Scientist: The target is a bacterial DUF427 domain-containing protein: MSFADRPDYRVDIHRRRNRITAEHDGRLIASTTAALLVDEQDHGLVFYFPRSDLQIELQRDPDAASRCPFKGQATYWRFDNDGDEPVCWSYEDPTEQVARLRNHVAFYQDRVIVRVGQAHPAVLGYGQP

The starting design is a 71-residue minibinder: SEEELARLAAALIERLKARFGPGYEFSSEPAEPRASADREGRERVIRVKPRGSANPSIIIDISANDDFLFQ

Computed backbone of the complex, before any changes:
């Protein structure tokens, strides 16, 4: 299954200039003014942080992997000292349609709190792609 | 004003509902008091949370005095 099979499948990617932060257990783990907001069909809103704006070190989880037919192969990462479960993922070789995701990570938003400065309405779908 | 912030929050919540669907809860509340003397007005936050979750997924800060940053 791919964009060729589902040409109307929607993945919208917008660069945000708001100050956007990621926090886990009260600790700031990322802060950026260059996040990507990914508005994917039936996925809610997911924030991707540039790798260079992370404020913690991550350890690759070699045993975790998944493939998205629309975004490519996901690579998973853990905190160095925070147990065995991944905290975020990245697409190291994203598909052409979402090539902008390269060099960005997305945190699990049910474990990592994302804080967004005042949002422009178009970011939240007011101007629908 | 506080009334303006509440209206902005309600409108934004309606837009968020369209993106996340029925599995999420949305709330708007005044921001926690800050110790800083630099604040000039009240702030309000929107919380986006999966139903049944103890923790929010996304917190959006809203202030009548903040500037928008555009891409």
């Amino acid at each position: 299954m791919s964009f060729a099979d589902r040409p109307d499948y929607r993945v919208d990617i917008h660069r945000r200039r708001n100050r956007i932060t990621a926090e886990h257990d009260g600790r700031l783990i990322a802060s950026t003014t260059a996040a990507l907001l990914v508005d994917e069909q039936d996925h809610g809103l997911v924030f991707y942080f540039p790798r260079s704006d992370l404020q913690i070190e991550l350890q690759r989880d070699p045993d975790a992997a998944s493939r998205c037919p629309f975004k490519g192969q996901a690579t998973y990462w853990r905190f160095d000292n925070d147990g065995d479960e991944p905290v975020c993922w990245s697409y190291e070789d994203p598909t052409e349609q979402v090539a902008r995701l390269r060099n960005h990570v997305a945190f699990y938003q049910d474990r990592v709190i994302v804080r967004v400065g005042q949002a422009h309405p178009a970011v939240l779908g007011y101007g629908q792609p | 004003s506080e009334e303006e912030l509440a209206r902005l929050a309600a409108a934004l919540i309606e837009r968020l509902k369209a993106r996340f669907g029925p599995g999420y809860e949305f709330s708007s509340e005044p921001a926690e008091p800050r110790a800083s003397a630099d604040r000039e007005g009240r702030e309000r936050v929107i919380r986006v949370k999966p139903r049944g979750s103890a923790n929010p997924s996304i917190i959006i800060d809203i202030s009548a005095n903040d500037d928008f940053l555009f891409q």

Where do they meet?

Colleague: The binder's third strand pairs with a target strand, with backbone hydrogen bonds from binder Ser57, Ile59 and Asp61 to target Val114 and Val116. Its first helix sits by target Asp39, Gly44 and Leu45, and a loop reaches target Ala119. All structures and binding effects here are computed, not measured.

Scientist: What happens with binder Arg19 to Gln, in the first helix?

Colleague: It is a predicted loss. Arg19 forms a salt bridge with target Asp39, although it also lies near the positive target Arg10. The mutant has no reliable pose, but the bridge that neutral glutamine gives up probably outweighs any repulsion it relieves.

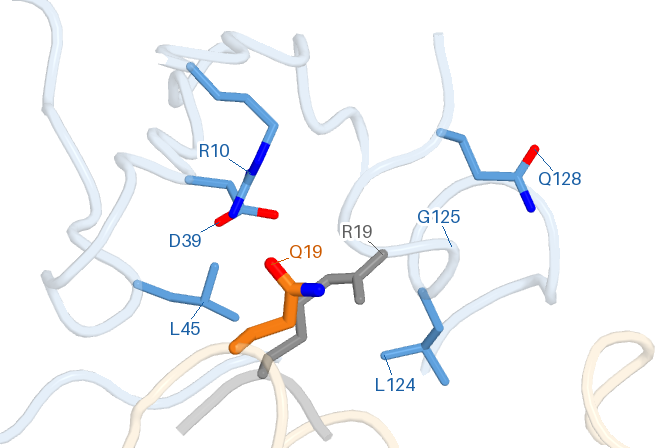
Binder Arg19 to Gln near target Arg10, Asp39 and Leu45, with the old side chain gray, the new one orange and target residues blue. In every panel, a dashed line is a polar contact in that particular model; the discussion ignores those that don't recur across predictions.

Scientist: What about Ile60 to Tyr with Asp61 to Val, in the binder's pairing strand?

Colleague: Predicted binding is weaker. Ile60 rests against target Val116, and Asp61 makes a salt bridge with target Arg115. Added bulk or lost charge could be responsible, but the mutant's placement is uncertain and this pair cannot separate them.

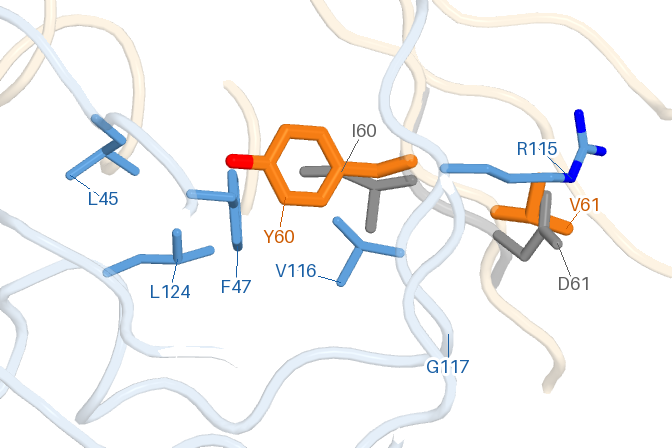
Binder Ile60 to Tyr and Asp61 to Val, overlaid on the earlier pose, near target Arg115, Val116 and Gly117.

Scientist: And binder Ser57 to Leu with Ile60 to Val?

Colleague: Together they are expected to hurt. Ser57 hydrogen-bonds to the backbone of target Gln109. Leucine has no hydroxyl for that, while valine offers less surface to target Val116. Either might matter, and the new contacts are unresolved.

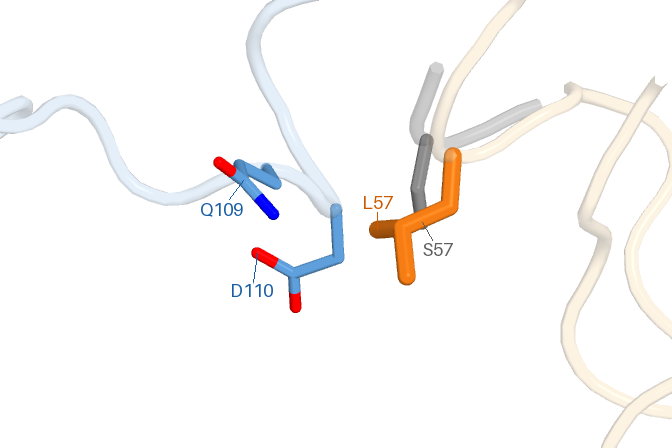
Binder Ser57 to Leu beside target Gln109 and Asp110.

Scientist: How does binder Ser57 to Pro with Phe70 to Tyr fare?

Colleague: It gives a large predicted loss, with no dependable pose. Proline lacks both serine's hydroxyl and a backbone amide hydrogen, so it could disrupt the bonds to target Gln109 and Val114. Phe70, in a loop, has no stable target contact beforehand, though that does not clear its replacement of blame.

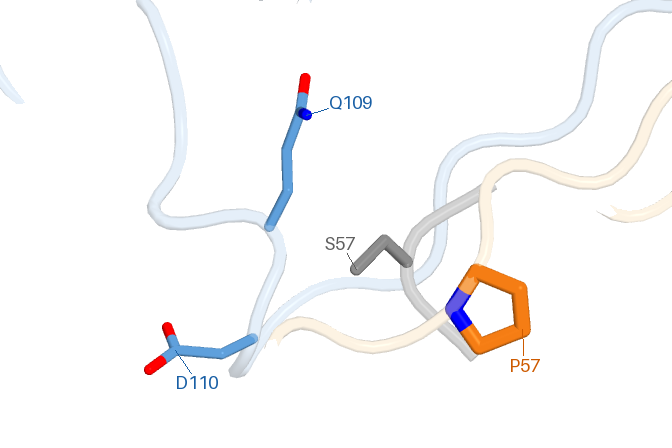
Binder Ser57 to Pro beside target Gln109 and Asp110.

Scientist: And Ser57 to Pro alone?

Colleague: Predicted binding is again much weaker, so proline suffices without the tyrosine. The bound arrangement is unclear, but the result fits the idea that proline's ring spoils strand pairing with target Val114.

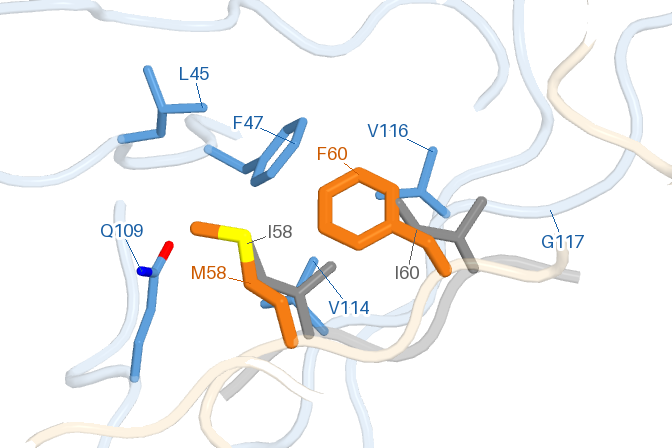
Binder Ile58 to Met and Ile60 to Phe near target Leu45, Phe47 and Val116.

Scientist: Taking those two mutants in their proper order, what does binder Ile58 to Met with Ile60 to Phe do?

Colleague: That pair is computed to be unfavorable. The isoleucines lie against target Phe47 and Val116, respectively, and the mutant cannot be placed reliably. Both replacements are hydrophobic, so shape, or isoleucine's preference for strands, may matter too. The lone Ser57 to Pro mutant follows it, with the large predicted loss just described.

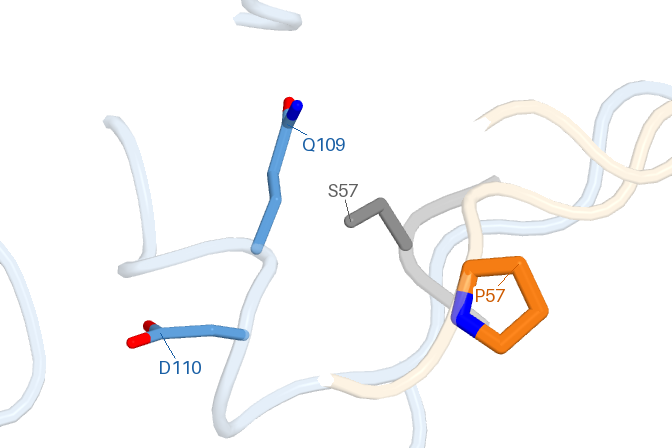
Binder Ser57 to Pro alone, with target Gln109 and Asp110.

Scientist: What does binder Ile60 to Glu do?

Colleague: It is expected to hurt badly. No clear pose emerges, but a carboxylate probably suits the nonpolar target Val116 poorly, since burying a charge costs it contact with water.

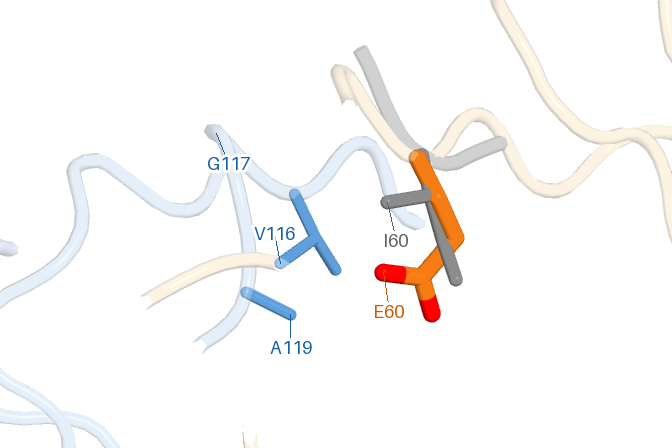
Binder Ile60 to Glu, overlaid on the earlier pose, near target Val116, Gly117 and Ala119.

Scientist: And binder Asp61 to Val by itself?

Colleague: That is a predicted loss, even without Tyr60. Valine could in principle keep the backbone bond to target Val116, but not the salt bridge to target Arg115. The missing charge is a likely cause, though the mutant's geometry is uncertain.

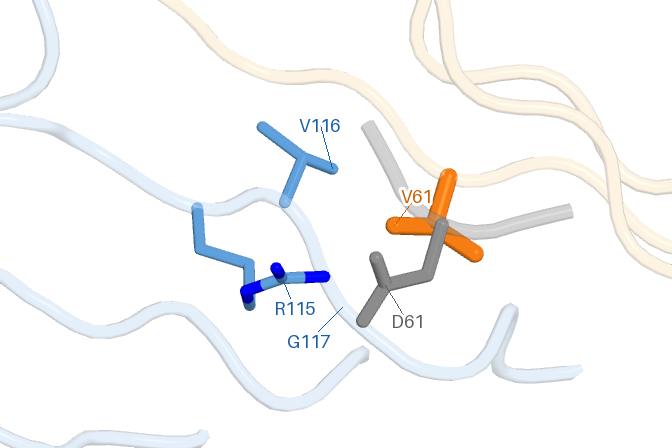
Binder Asp61 to Val beside target Arg115, Val116 and Gly117.

Scientist: How about binder Ile58 to Arg?

Colleague: Predicted binding is far weaker. A long, charged side chain replaces the hydrophobic one touching target Phe47. There is no trustworthy pose to inspect, but this nonpolar patch presumably accommodates charge poorly.

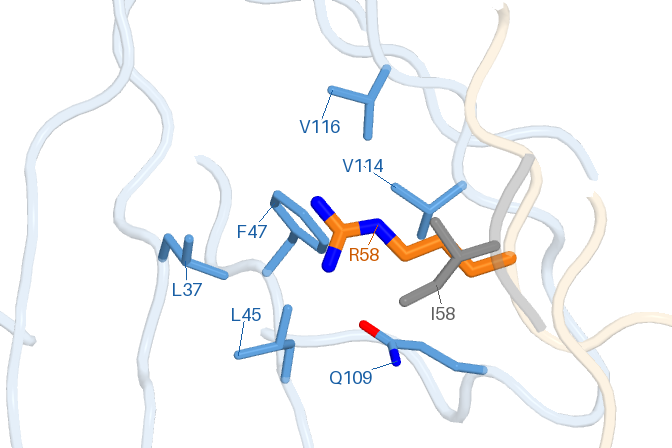
Binder Ile58 to Arg, overlaid on the earlier pose, among target Leu37, Leu45, Phe47 and Val114.

Scientist: What about binder Leu12 to Val with Ile58 to Phe?

Colleague: Predicted binding is essentially unchanged, so the starting design remains the current lead. Phe58 touches target Leu45, Val114 and Val116 as well as Phe47, while helix position 12 has no lasting contact either way. The pose shifts: binder Phe20 leaves target Gly44, and binder Ser57 trades its packing on target Gln109 and its bond to that backbone for another hydrogen bond to the same residue. Gains and losses may cancel.

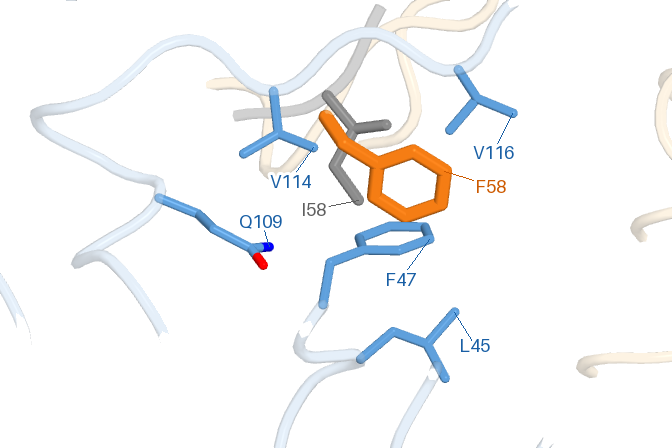
Binder Ile58 to Phe among target Leu45, Phe47, Val114 and Val116.

Scientist: And Phe20 to Ser, in the binder's first helix?

Colleague: It is computed to be strongly unfavorable. The ring lies on target Gly44 and Leu45, and small, polar serine probably cannot cover that loop. The mutant finds no convincing bound position.

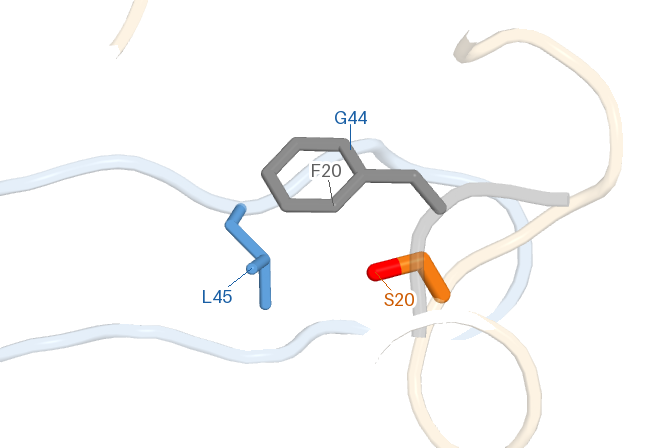
Binder Phe20 to Ser beside target Gly44 and Leu45.

Scientist: What comes of binder Phe68 to Asp?

Colleague: A predicted gain, and this mutant becomes the current lead. Phe68, in a loop, touches target Ala119, whereas aspartate has no persistent partner, and the pose shifts. A water-friendly residue may let the loop settle differently, but the contacts do not explain the gain.

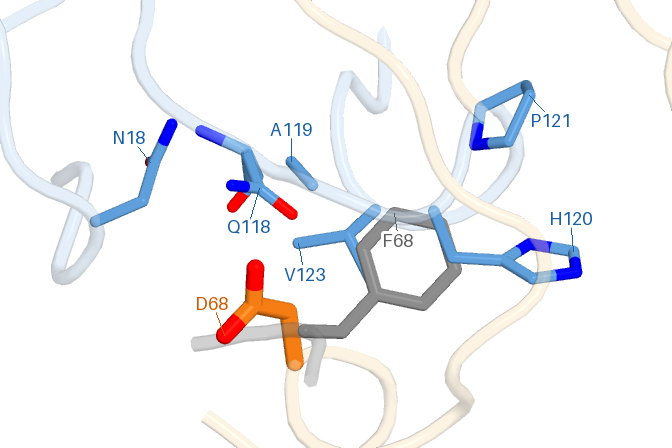
Binder Phe68 to Asp near target Asn18, Gln118 and Ala119.

Scientist: On that lead, what about binder Arg39 to Glu with Asp67 to Asn?

Colleague: The pair is expected to help, and both join Asp68 in the current lead. Neither loop position holds a stable target contact before or after. The pose moves again, so the effect may be indirect, and neither replacement can be credited alone.

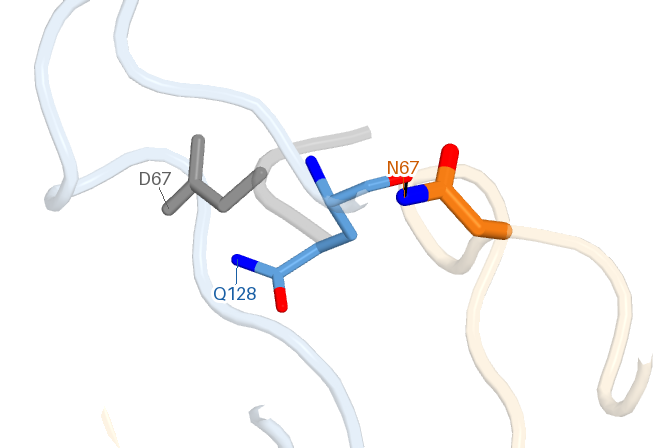
Binder Asp67 to Asn near target Gln128, with the old binder overlaid on the new pose.

Scientist: And binder Asn65 to Gln?

Colleague: Predicted binding is stronger, so Gln65 is carried forward too. This loop side chain keeps its amide and grows by a methylene. Neither version engages the target consistently, which leaves the reason open.

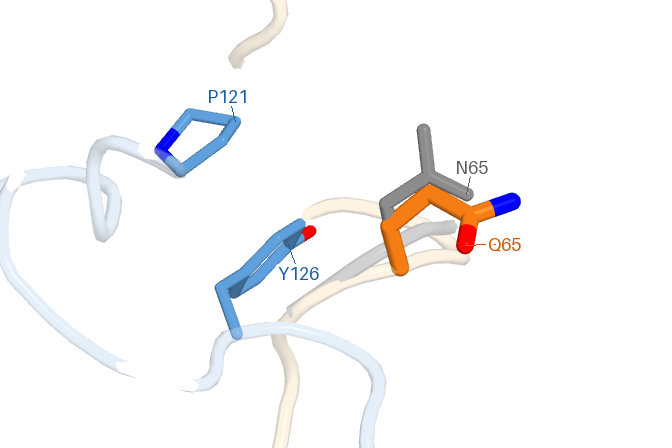
Binder Asn65 to Gln near target Pro121 and Tyr126.

Scientist: How does binder Ser63 to Thr with Gln65 to Arg compare?

Colleague: It is computed to be about neutral, and the current lead stays. Thr63 keeps serine's hydrogen bond to target Gln118 and adds packing there, while Arg65 only grazes target Leu124 and Tyr126. Binder Asp66 gains contact with target Leu124, and binder Arg42 no longer sits near the like-charged target Arg115. These apparent benefits bring no clear predicted advantage.

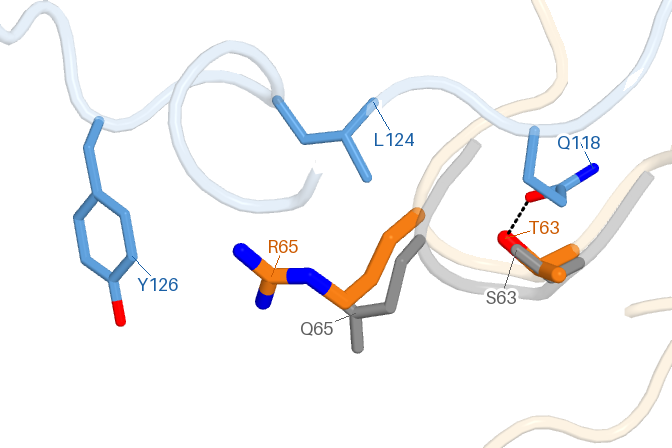
Binder Ser63 to Thr and Gln65 to Arg near target Gln118, Leu124 and Tyr126.

Scientist: What about binder Ala35 to Glu?

Colleague: Predicted binding hardly changes, and the replacement is not kept. Neither residue makes a lasting target contact from this loop, which may be why the added charge matters little.

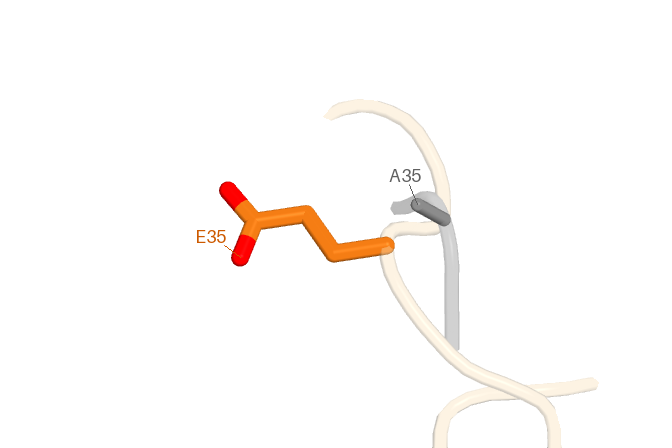
Binder Ala35 to Glu, with no target residue close enough to draw.

Scientist: Which design comes out best overall?

Colleague: The one carrying Arg39 to Glu, Asn65 to Gln, Asp67 to Asn and Phe68 to Asp: SEEELARLAAALIERLKARFGPGYEFSSEPAEPRASADEEGRERVIRVKPRGSANPSIIIDISAQDNDLFQ

Its predicted binding is much stronger than the starting design's, and its interface is modelled with confidence. The strand pairing persists, and the binder's tail now engages more of the target. Binder Asp66 hydrogen-bonds to target Asn18 and Ala119, and the backbones of binder Asp68 and Leu69 bond to target Arg16. Leu69 also rests on target Leu37 and Val116, and binder Phe70 on target Leu45.

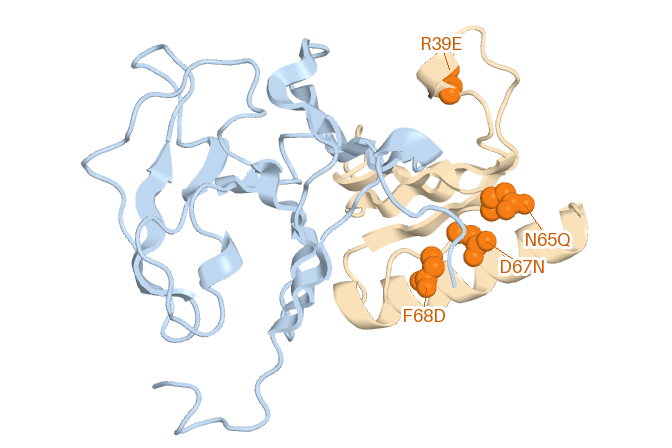
The final complex, with the target pale blue, the binder pale orange and side chains that differ from the start as orange spheres.

Scientist: So what does this target want from a binder?

Colleague: The predictions favor an intact strand paired with target Val114 and Val116. Along that binder strand, they favor serine at 57 for target Gln109, a hydrophobic residue at 58 for target Phe47, isoleucine at 60 for target Val116, and aspartate at 61 for target Arg115. From the binder's helix, they favor Arg19 opposite target Asp39 and the Phe20 ring over target Gly44 and Leu45.

The binder changes they most disfavor are proline at 57, arginine at 58, glutamate at 60 and serine at 20. The predicted gains come from keeping that core and placing polar residues in the loops: Asp68, Gln65, and Glu39 together with Asn67.